# Fitting a nanobody to a Muldoonvirus phage protein

How can a binder cover hydrophobic side chains when charged and polar groups lie right beside them? This site on a Muldoonvirus phage protein mixes aromatic and aliphatic residues with carboxylates and exposed backbone, which are costly to bury without a partner.

Target sequence: MSSKLNVRKFGIVKLKEMSDNAWLNIAGIDATSSTGIKLKKLEGQLIEDAVVFDEYDDGIYLDTWVDARALGAYCLPFSFFEVVSGEVE

Starting nanobody (VHH): QVQLQESGGGLVQAGGSLRLSCTYSGQTSSIRTVGWFRQAPGKERETVATINVRRDYTQYADAVKGRFTISRDNAKDTVYLEMNSLKPEDTAVYYCASSPRGYFALSEVNWGQGTQVTVSS

The predicted pose of the binder on its target:
């Protein structure tokens, strides 16, 4: 199998305040949509139990994203987050 | 470049089950995530479930957790949505969509045509 997800857990991360351009061009989310408005309400907030995924294909790095209960059914790019509590077990 | 075709929709009584299928074709090696979305009349389209087709990582909307299951069949380039314990509020047009990222980036989405699911009381 050539694809791999590397999983890291963080205790607490903070969703950064990002421009509408960053939301659209990095996360692929229209900041004025109902989805964008809902997720942008989390900006500046501490998000617990964040899980970070690093994806590789045939040993080549592809992408890093974050999942957390507060994000619902969405994941967001890792670059949108600031680590507040270091990586946990 | 990527084409998506939904099937399996229909009319079902409350408490019943349906299984939707989404078959993708074309430049399928670029697909990382497939999702199911739904849109009821007068409402915005909402996320139902997503799956990373390379590692079977899944996510679900709160409204469907425990009732719906998303899965994939690598050999058939197909993603399924098994819908159990259906309620009238699940009535909607269901769309499948694909993303070239490990997460669902809406601006890069390829959409299917949609399949109607109607749940009667």
């Amino acid at each position: 199998m050539s694809s791999k997800l590397n999983v890291r857990k963080f205790g607490i991360v903070k969703l950064k305040e990002m421009s509408d351009n960053a939301w659209l061009n990095i996360a692929g989310i229209d900041a004025t949509s109902s989805t964008g408005i809902k997720l942008k309400k989390l900006e500046g907030q501490l998000i617990e139990d964040a899980v970070v995924f690093d994806e590789y294909d045939d040993g080549i790095y592809l992408d890093t994203w974050v999942d957390a209960r507060a994000l619902g059914a969405y994941c967001l790019p890792f670059s949108f987050f600031e680590v507040v509590s270091g990586e946990v077990e | 470049q990527v084409q998506l075709q939904e099937s399996g929709g229909g009319l079902v009584q409350a408490g019943g089950s349906l299984r939707l299928s989404c078959t993708y074709s074309g430049q399928t090696s670029s697909i990382r995530t497939v999702g199911w979305f739904r849109q009821a009349p007068g409402k915005e389209r909402e996320t139902v479930a997503t799956i990373n087709v390379r590692r079977d990582y899944t996510q679900y909307a709160d409204a469907v957790k425990g009732r719906f299951t998303i899965s994939r069949d690598n050999a058939k380039d197909t993603v399924y949505l098994e819908m159990n314990s259906l309620k009238p509020e699940d009535t909607a047009v269901y769309y499948c969509a694909s993303s070239p990222r490990g997460y669902f980036a809406l601006s890069e989405v390829n959409w299917g045509q949609g399949t109607q699911v109607t749940v009667s009381s």

All structures and binding outcomes here are computed predictions, not measurements. Residues are numbered sequentially along each chain, without an antibody numbering scheme. Each design is made from, and compared with, the best so far, called the parent.

## Ala105Lys and Leu106Gln

What happens when Ala105Lys and Leu106Gln make the binder's CDR3 more polar?

Result: Predicted binding is much weaker. In the parent, Ala105 grazes target Ala27 and Gly28, and Leu106 forms a backbone hydrogen bond with Gly28. The new design cannot be placed reliably, and neither mutation can be blamed alone.

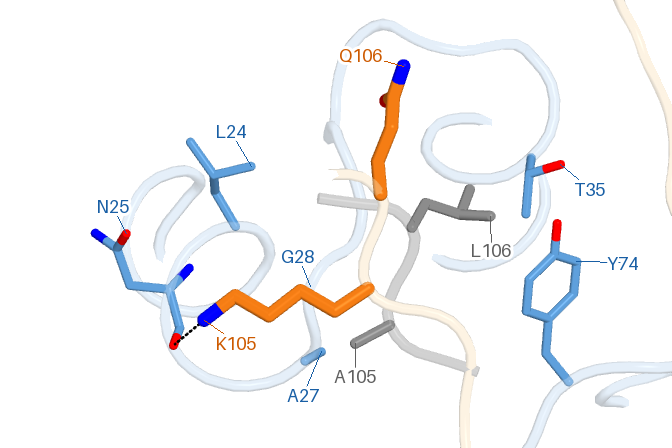
Leu106Gln and Ala105Lys near target Leu24, Ala27 and Gly28, with old side chains gray, new ones orange and target residues blue. Here and below, any dashes link polar atoms that lie close in one sampled model; the text counts only contacts that most of the models share.

## Tyr57Thr and Leu106Asn

How do the small polar side chains of Tyr57Thr in CDR2 and Leu106Asn in CDR3 fare?

Result: The modelled interface deteriorates sharply. Tyr57 normally lies against target Phe53 and hydrogen-bonds to Asp67, which threonine may be too short to reach. With no dependable pose and Leu106 also changed, the cause stays uncertain.

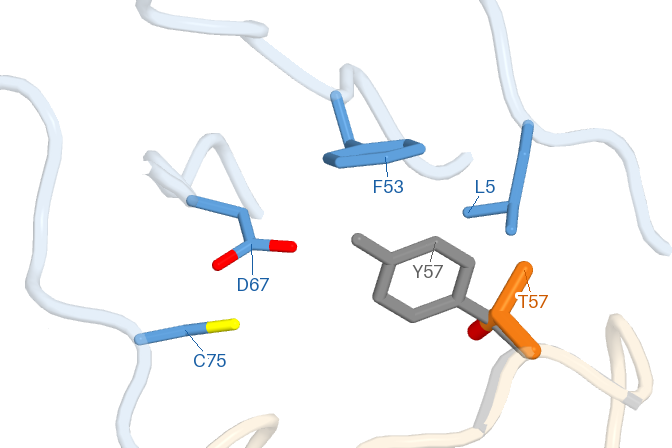
Tyr57Thr laid onto the parent's pose, near target Phe53 and Asp67.

## Gln59Glu and Tyr103Ala

What follows from pairing Gln59Glu in CDR2 with Tyr103Ala in CDR3?

Result: Predicted affinity decreases greatly, leaving no clear binding mode. The parent's Gln59 hydrogen-bonds to target Asp67, while Tyr103 rests against target Ala27, Asp63, Trp65, Cys75 and Pro77. Repulsion between acids, loss of the ring, or both could be responsible.

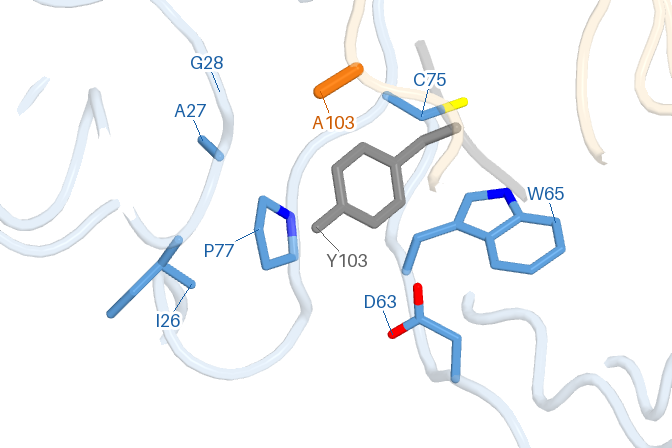
Tyr103Ala superimposed on the parent's pose, among target Asp63, Trp65 and Pro77.

## Tyr103Phe

What if Tyr103Phe removes only the hydroxyl from this CDR3 ring?

Result: The modelled interaction gets much weaker, and the pose becomes uncertain. Tyr103 hydrogen-bonds to the backbone of target Ile26 in the parent, so this position seems to need a polar tip as well as a ring.

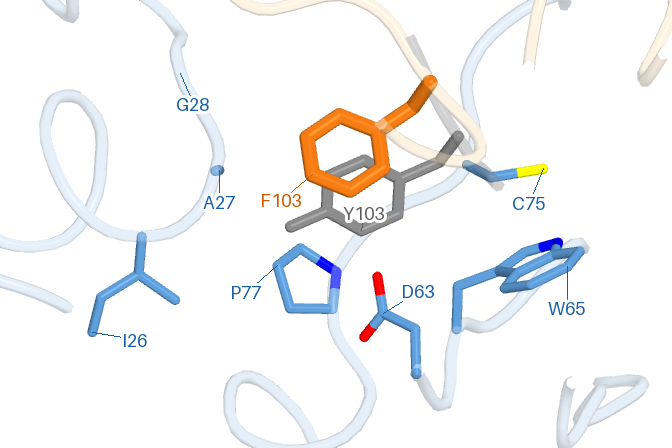
Tyr103Phe laid onto the parent's pose, near target Ile26, Asp63 and Trp65.

## Asn52Tyr

How does CDR2 respond to the added bulk of Asn52Tyr?

Result: Predicted binding is weaker. Asn52 only brushes target Leu5, Glu55 and Trp65, whereas tyrosine presses against Leu5 and hydrogen-bonds to Glu55. However, binder Arg55, Gln59 and Ser107 lose packing contacts, suggesting that the ring displaces other parts of the interface.

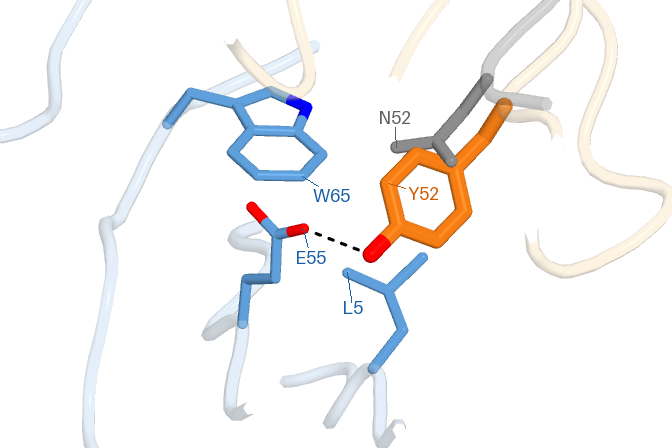
Asn52Tyr beside target Leu5, Glu55 and Trp65.

## Ala105Pro

What does Ala105Pro do by restricting the CDR3 backbone?

Result: Predicted affinity increases, and this design becomes the parent. Proline extends alanine's light touch along target Asn25 to Gly28. CDR3 loses its hydrogen bonds to the backbone of target Ile26 and Gly28, but binder Arg32 in CDR1 gains a salt bridge to target Asp57 and contact with Glu55. Binder Glu44 also reaches target Ser33. Proline may therefore act mainly by changing how the nanobody sits.

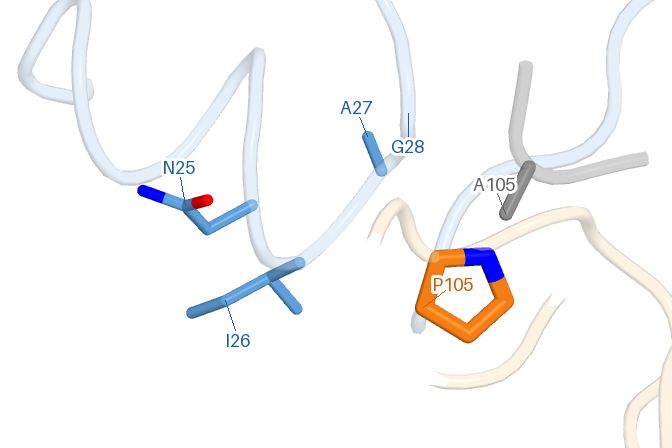
Ala105Pro alongside target Asn25, Ile26, Ala27 and Gly28.

## Leu106Ala

What is the effect of trimming the next CDR3 residue with Leu106Ala?

Result: Predicted binding is far weaker. In the new parent, Leu106 leans on target Leu24. Alanine probably offers too little hydrophobic surface, though there is no trustworthy pose to confirm it.

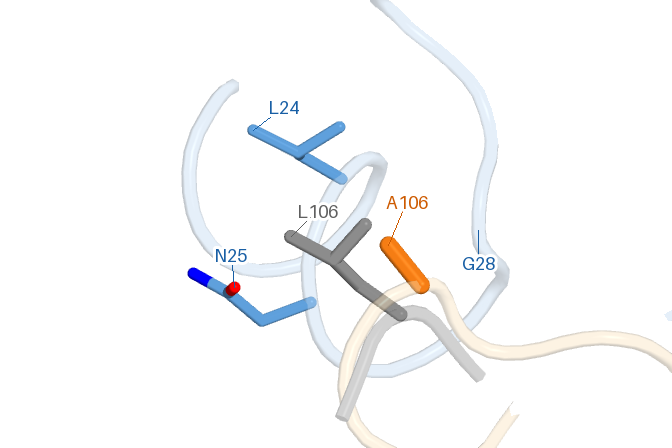
Leu106Ala overlaid on the parent's pose, near target Leu24, Asn25 and Gly28.

## Arg101Met

How does CDR3 fare when Arg101Met removes a charge but keeps a long side chain?

Result: The modelled interface deteriorates severely, with no settled arrangement. Arg101 forms a salt bridge with target Asp63 that methionine cannot make, which likely explains the loss.

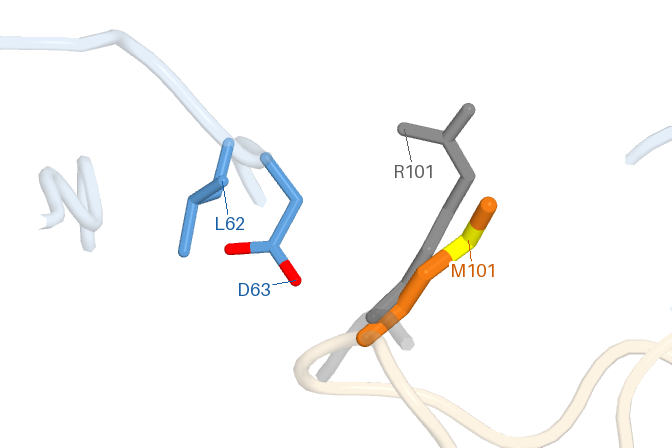
Arg101Met near target Leu62 and Asp63.

## Pro105Met

What happens when Pro105Met puts a flexible residue in place of the CDR3 proline?

Result: Predicted affinity decreases steeply. Methionine packs against target Gly28, which proline only skims, and binder Leu106 regains its backbone hydrogen bond there. Yet Leu106 loses its packing with target Leu24, as does binder Tyr103 with target Asp63. Loop shape appears to matter more than direct contact at this position.

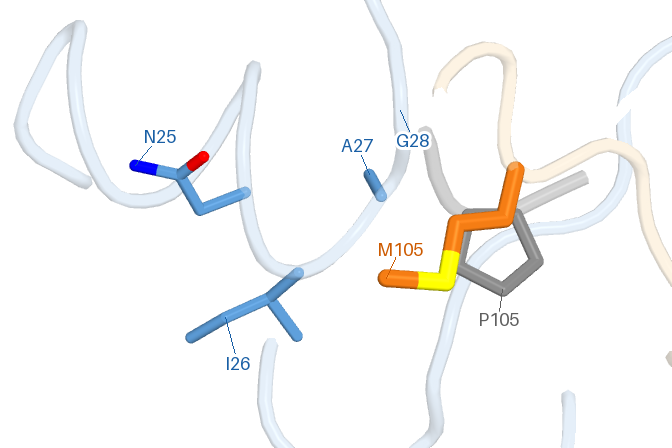
Pro105Met beside target Asn25 through Gly28.

## Arg55Asp

What does reversing a CDR2 charge with Arg55Asp do?

Result: The modelled interaction gets weaker. Both side chains contact target Leu5, so the contacts do not explain the difference. A short carboxylate may be a poorer neighbour for leucine than arginine's hydrocarbon stem.

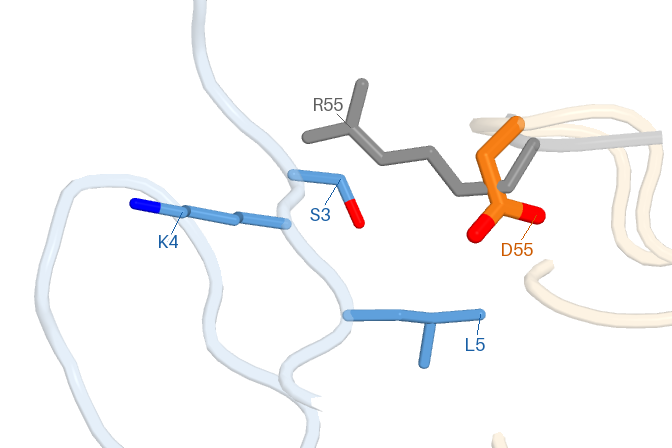
Arg55Asp near target Ser3, Lys4 and Leu5.

## Tyr103Ala

How does Tyr103Ala behave alone, now that CDR3 carries Pro105?

Result: Predicted binding is much weaker, and no reliable complex emerges. In this parent, Tyr103 hydrogen-bonds to target Asp63 and nestles against Trp65 and Pro77. Alanine removes both ring and hydroxyl from what looks like an anchor.

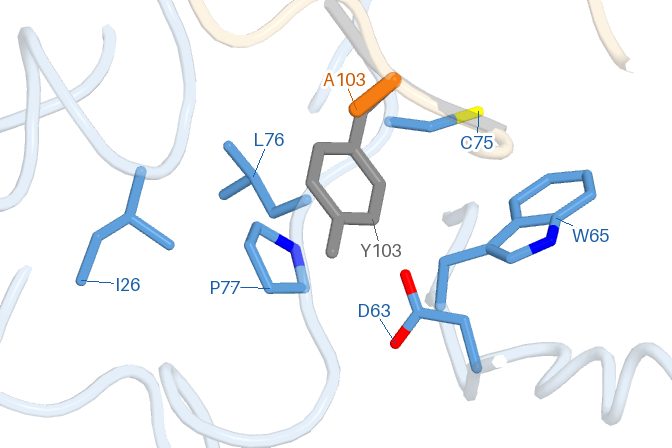
Tyr103Ala laid onto the parent's pose, among target Asp63, Trp65, Leu76 and Pro77.

## Gly102Asp and Phe104Trp

What if Gly102Asp and Phe104Trp enlarge that tyrosine's CDR3 neighbours?

Result: Predicted affinity decreases greatly. In the parent, Gly102 scarcely meets target Trp65 and Cys75, and Phe104 grazes target Ala27 and Gly28. The design has no convincing placement, and the possible costs of a buried acid and a larger ring cannot be separated.

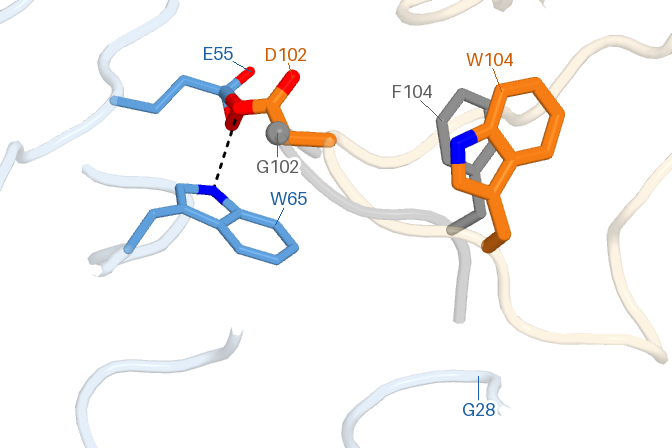
Gly102Asp and Phe104Trp near target Gly28, Glu55 and Trp65.

## Asn52Val

How does the small, branched hydrophobe of Asn52Val suit CDR2?

Result: The modelled interface deteriorates. Valine keeps asparagine's faint contact with target Leu5 but not with Trp65, too small a change to explain much. Taken with the tyrosine result, it suggests a preference for a compact polar residue.

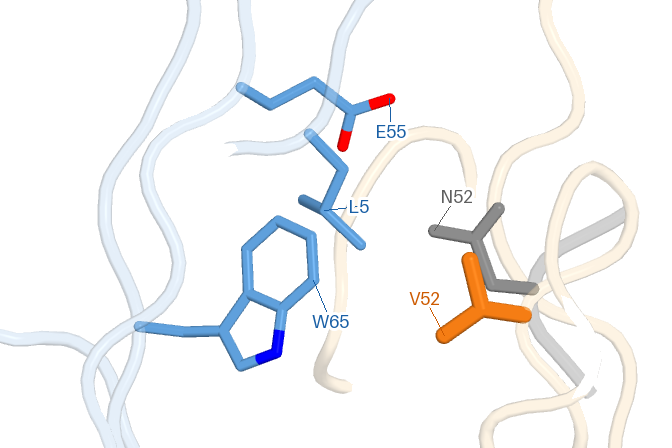
Asn52Val beside target Leu5, Glu55 and Trp65.

## Gln59Lys and Leu106Val

What comes of combining Gln59Lys in CDR2 with Leu106Val in CDR3?

Result: Predicted affinity is essentially unchanged, so the parent stays. Lysine replaces glutamine's hydrogen bond to target Asp67 with a salt bridge and bonds to the backbone of Gly72 and Tyr74. Valine still contacts target Leu24 and adds a backbone hydrogen bond with Asn25. The cost of stripping water from lysine may offset these gains, or the mutations may cancel.

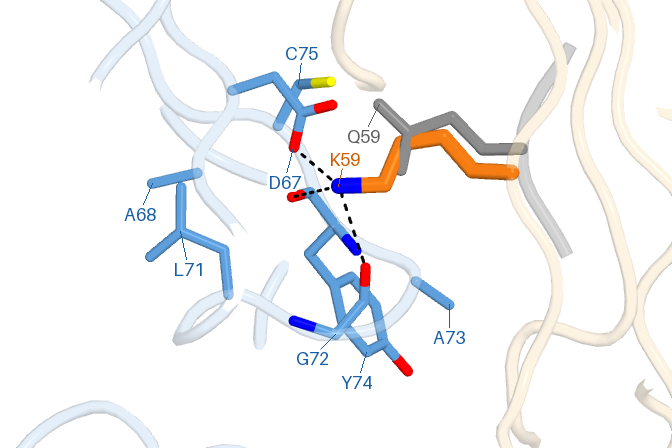
Gln59Lys near target Asp67, Gly72 and Tyr74.

## Arg55Leu

What happens when Arg55Leu makes this CDR2 position nonpolar?

Result: Predicted binding is stronger, and the mutation is carried forward. Leucine, like arginine, lies against target Leu5. A better hydrophobic match would explain why leucine outperforms arginine, and arginine outperforms aspartate.

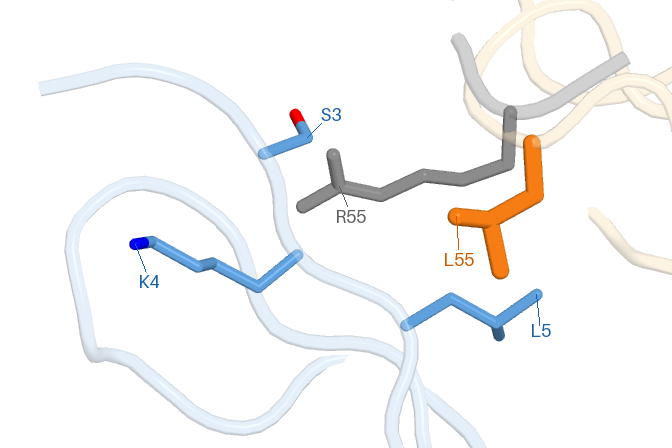
Arg55Leu near target Ser3, Lys4 and Leu5.

## Arg54Gln and Gly102Ser

How do Arg54Gln in CDR2 and Gly102Ser in CDR3 fare together?

Result: The modelled interface improves, and both mutations enter the parent. Gln54 only brushes target Ser3, against which arginine packs. Ser102 contacts and hydrogen-bonds to target Trp65, which glycine hardly reaches. Either mutation, or both, could supply the gain.

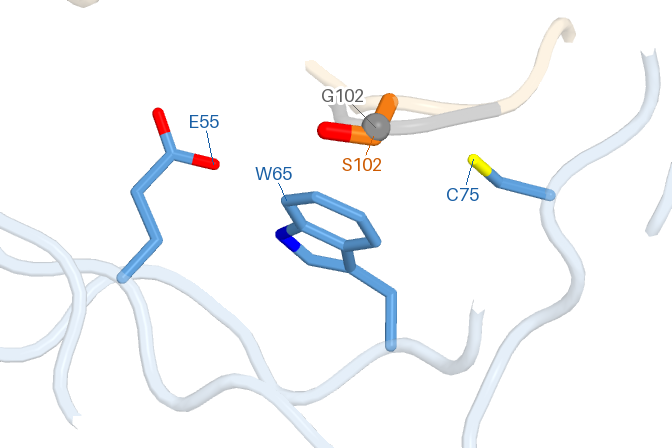
Gly102Ser beside target Glu55, Trp65 and Cys75.

## Ser102Gln

What does lengthening that CDR3 side chain with Ser102Gln do?

Result: The modelled interaction gets stronger, and glutamine is kept. It gives up serine's hydrogen bond to target Trp65 but lies against both Trp65 and Cys75. Broader packing apparently outweighs the lost bond.

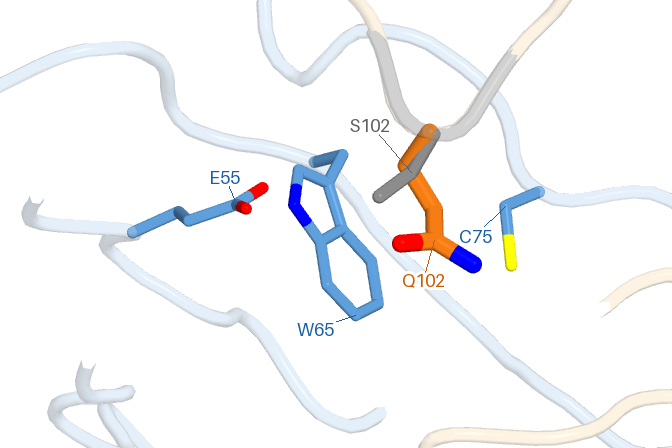
Ser102Gln beside target Glu55, Trp65 and Cys75.

## What does this target want from a binder?

The best design carries Arg54Gln, Arg55Leu, Gly102Gln and Ala105Pro. Its predicted binding is far stronger than the starting design's, and its interface is modelled with confidence.

Final sequence: QVQLQESGGGLVQAGGSLRLSCTYSGQTSSIRTVGWFRQAPGKERETVATINVQLDYTQYADAVKGRFTISRDNAKDTVYLEMNSLKPEDTAVYYCASSPRQYFPLSEVNWGQGTQVTVSS

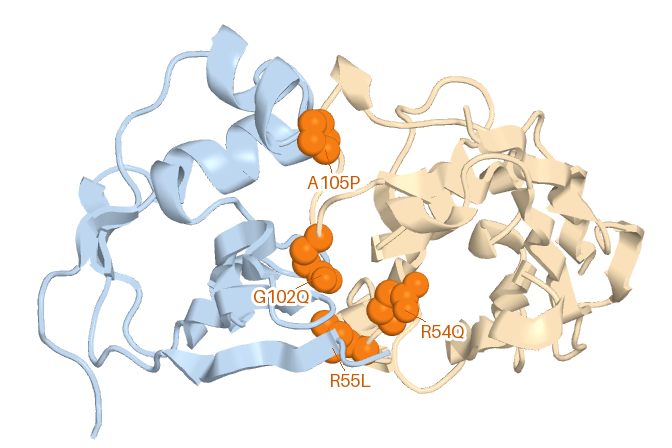
The final complex, with the target pale blue, the binder pale orange and side chains that differ from the start as orange spheres.

In CDR3, the predictions favor Tyr103, with its ring against target Trp65, Leu76 and Pro77 and a hydrogen bond to Asp63. Around it they favor Arg101 paired with target Asp63, a neutral Gln102 over target Trp65 and Cys75, proline at 105, and a hydrophobe at 106 large enough to reach target Leu24.

In CDR2, they favor leucine at 55 against target Leu5 and a compact polar Asn52, which now hydrogen-bonds to target Glu55. Other modelled contacts are not tested individually: binder Tyr57 and Gln59 hydrogen-bond to target Asp67, binder Arg32 forms salt bridges with target Glu55 and Asp57, and framework Glu44 and Thr47 hydrogen-bond to target Ser34 and Tyr74, respectively.

The predictions disfavor stripping the binder's Tyr103 of its hydroxyl or ring, neutralizing Arg101, or placing methionine at 105, alanine at 106, aspartate at 55, or tyrosine or valine at 52. New local contacts do not always raise predicted affinity, so each mutation is best judged across the whole interface.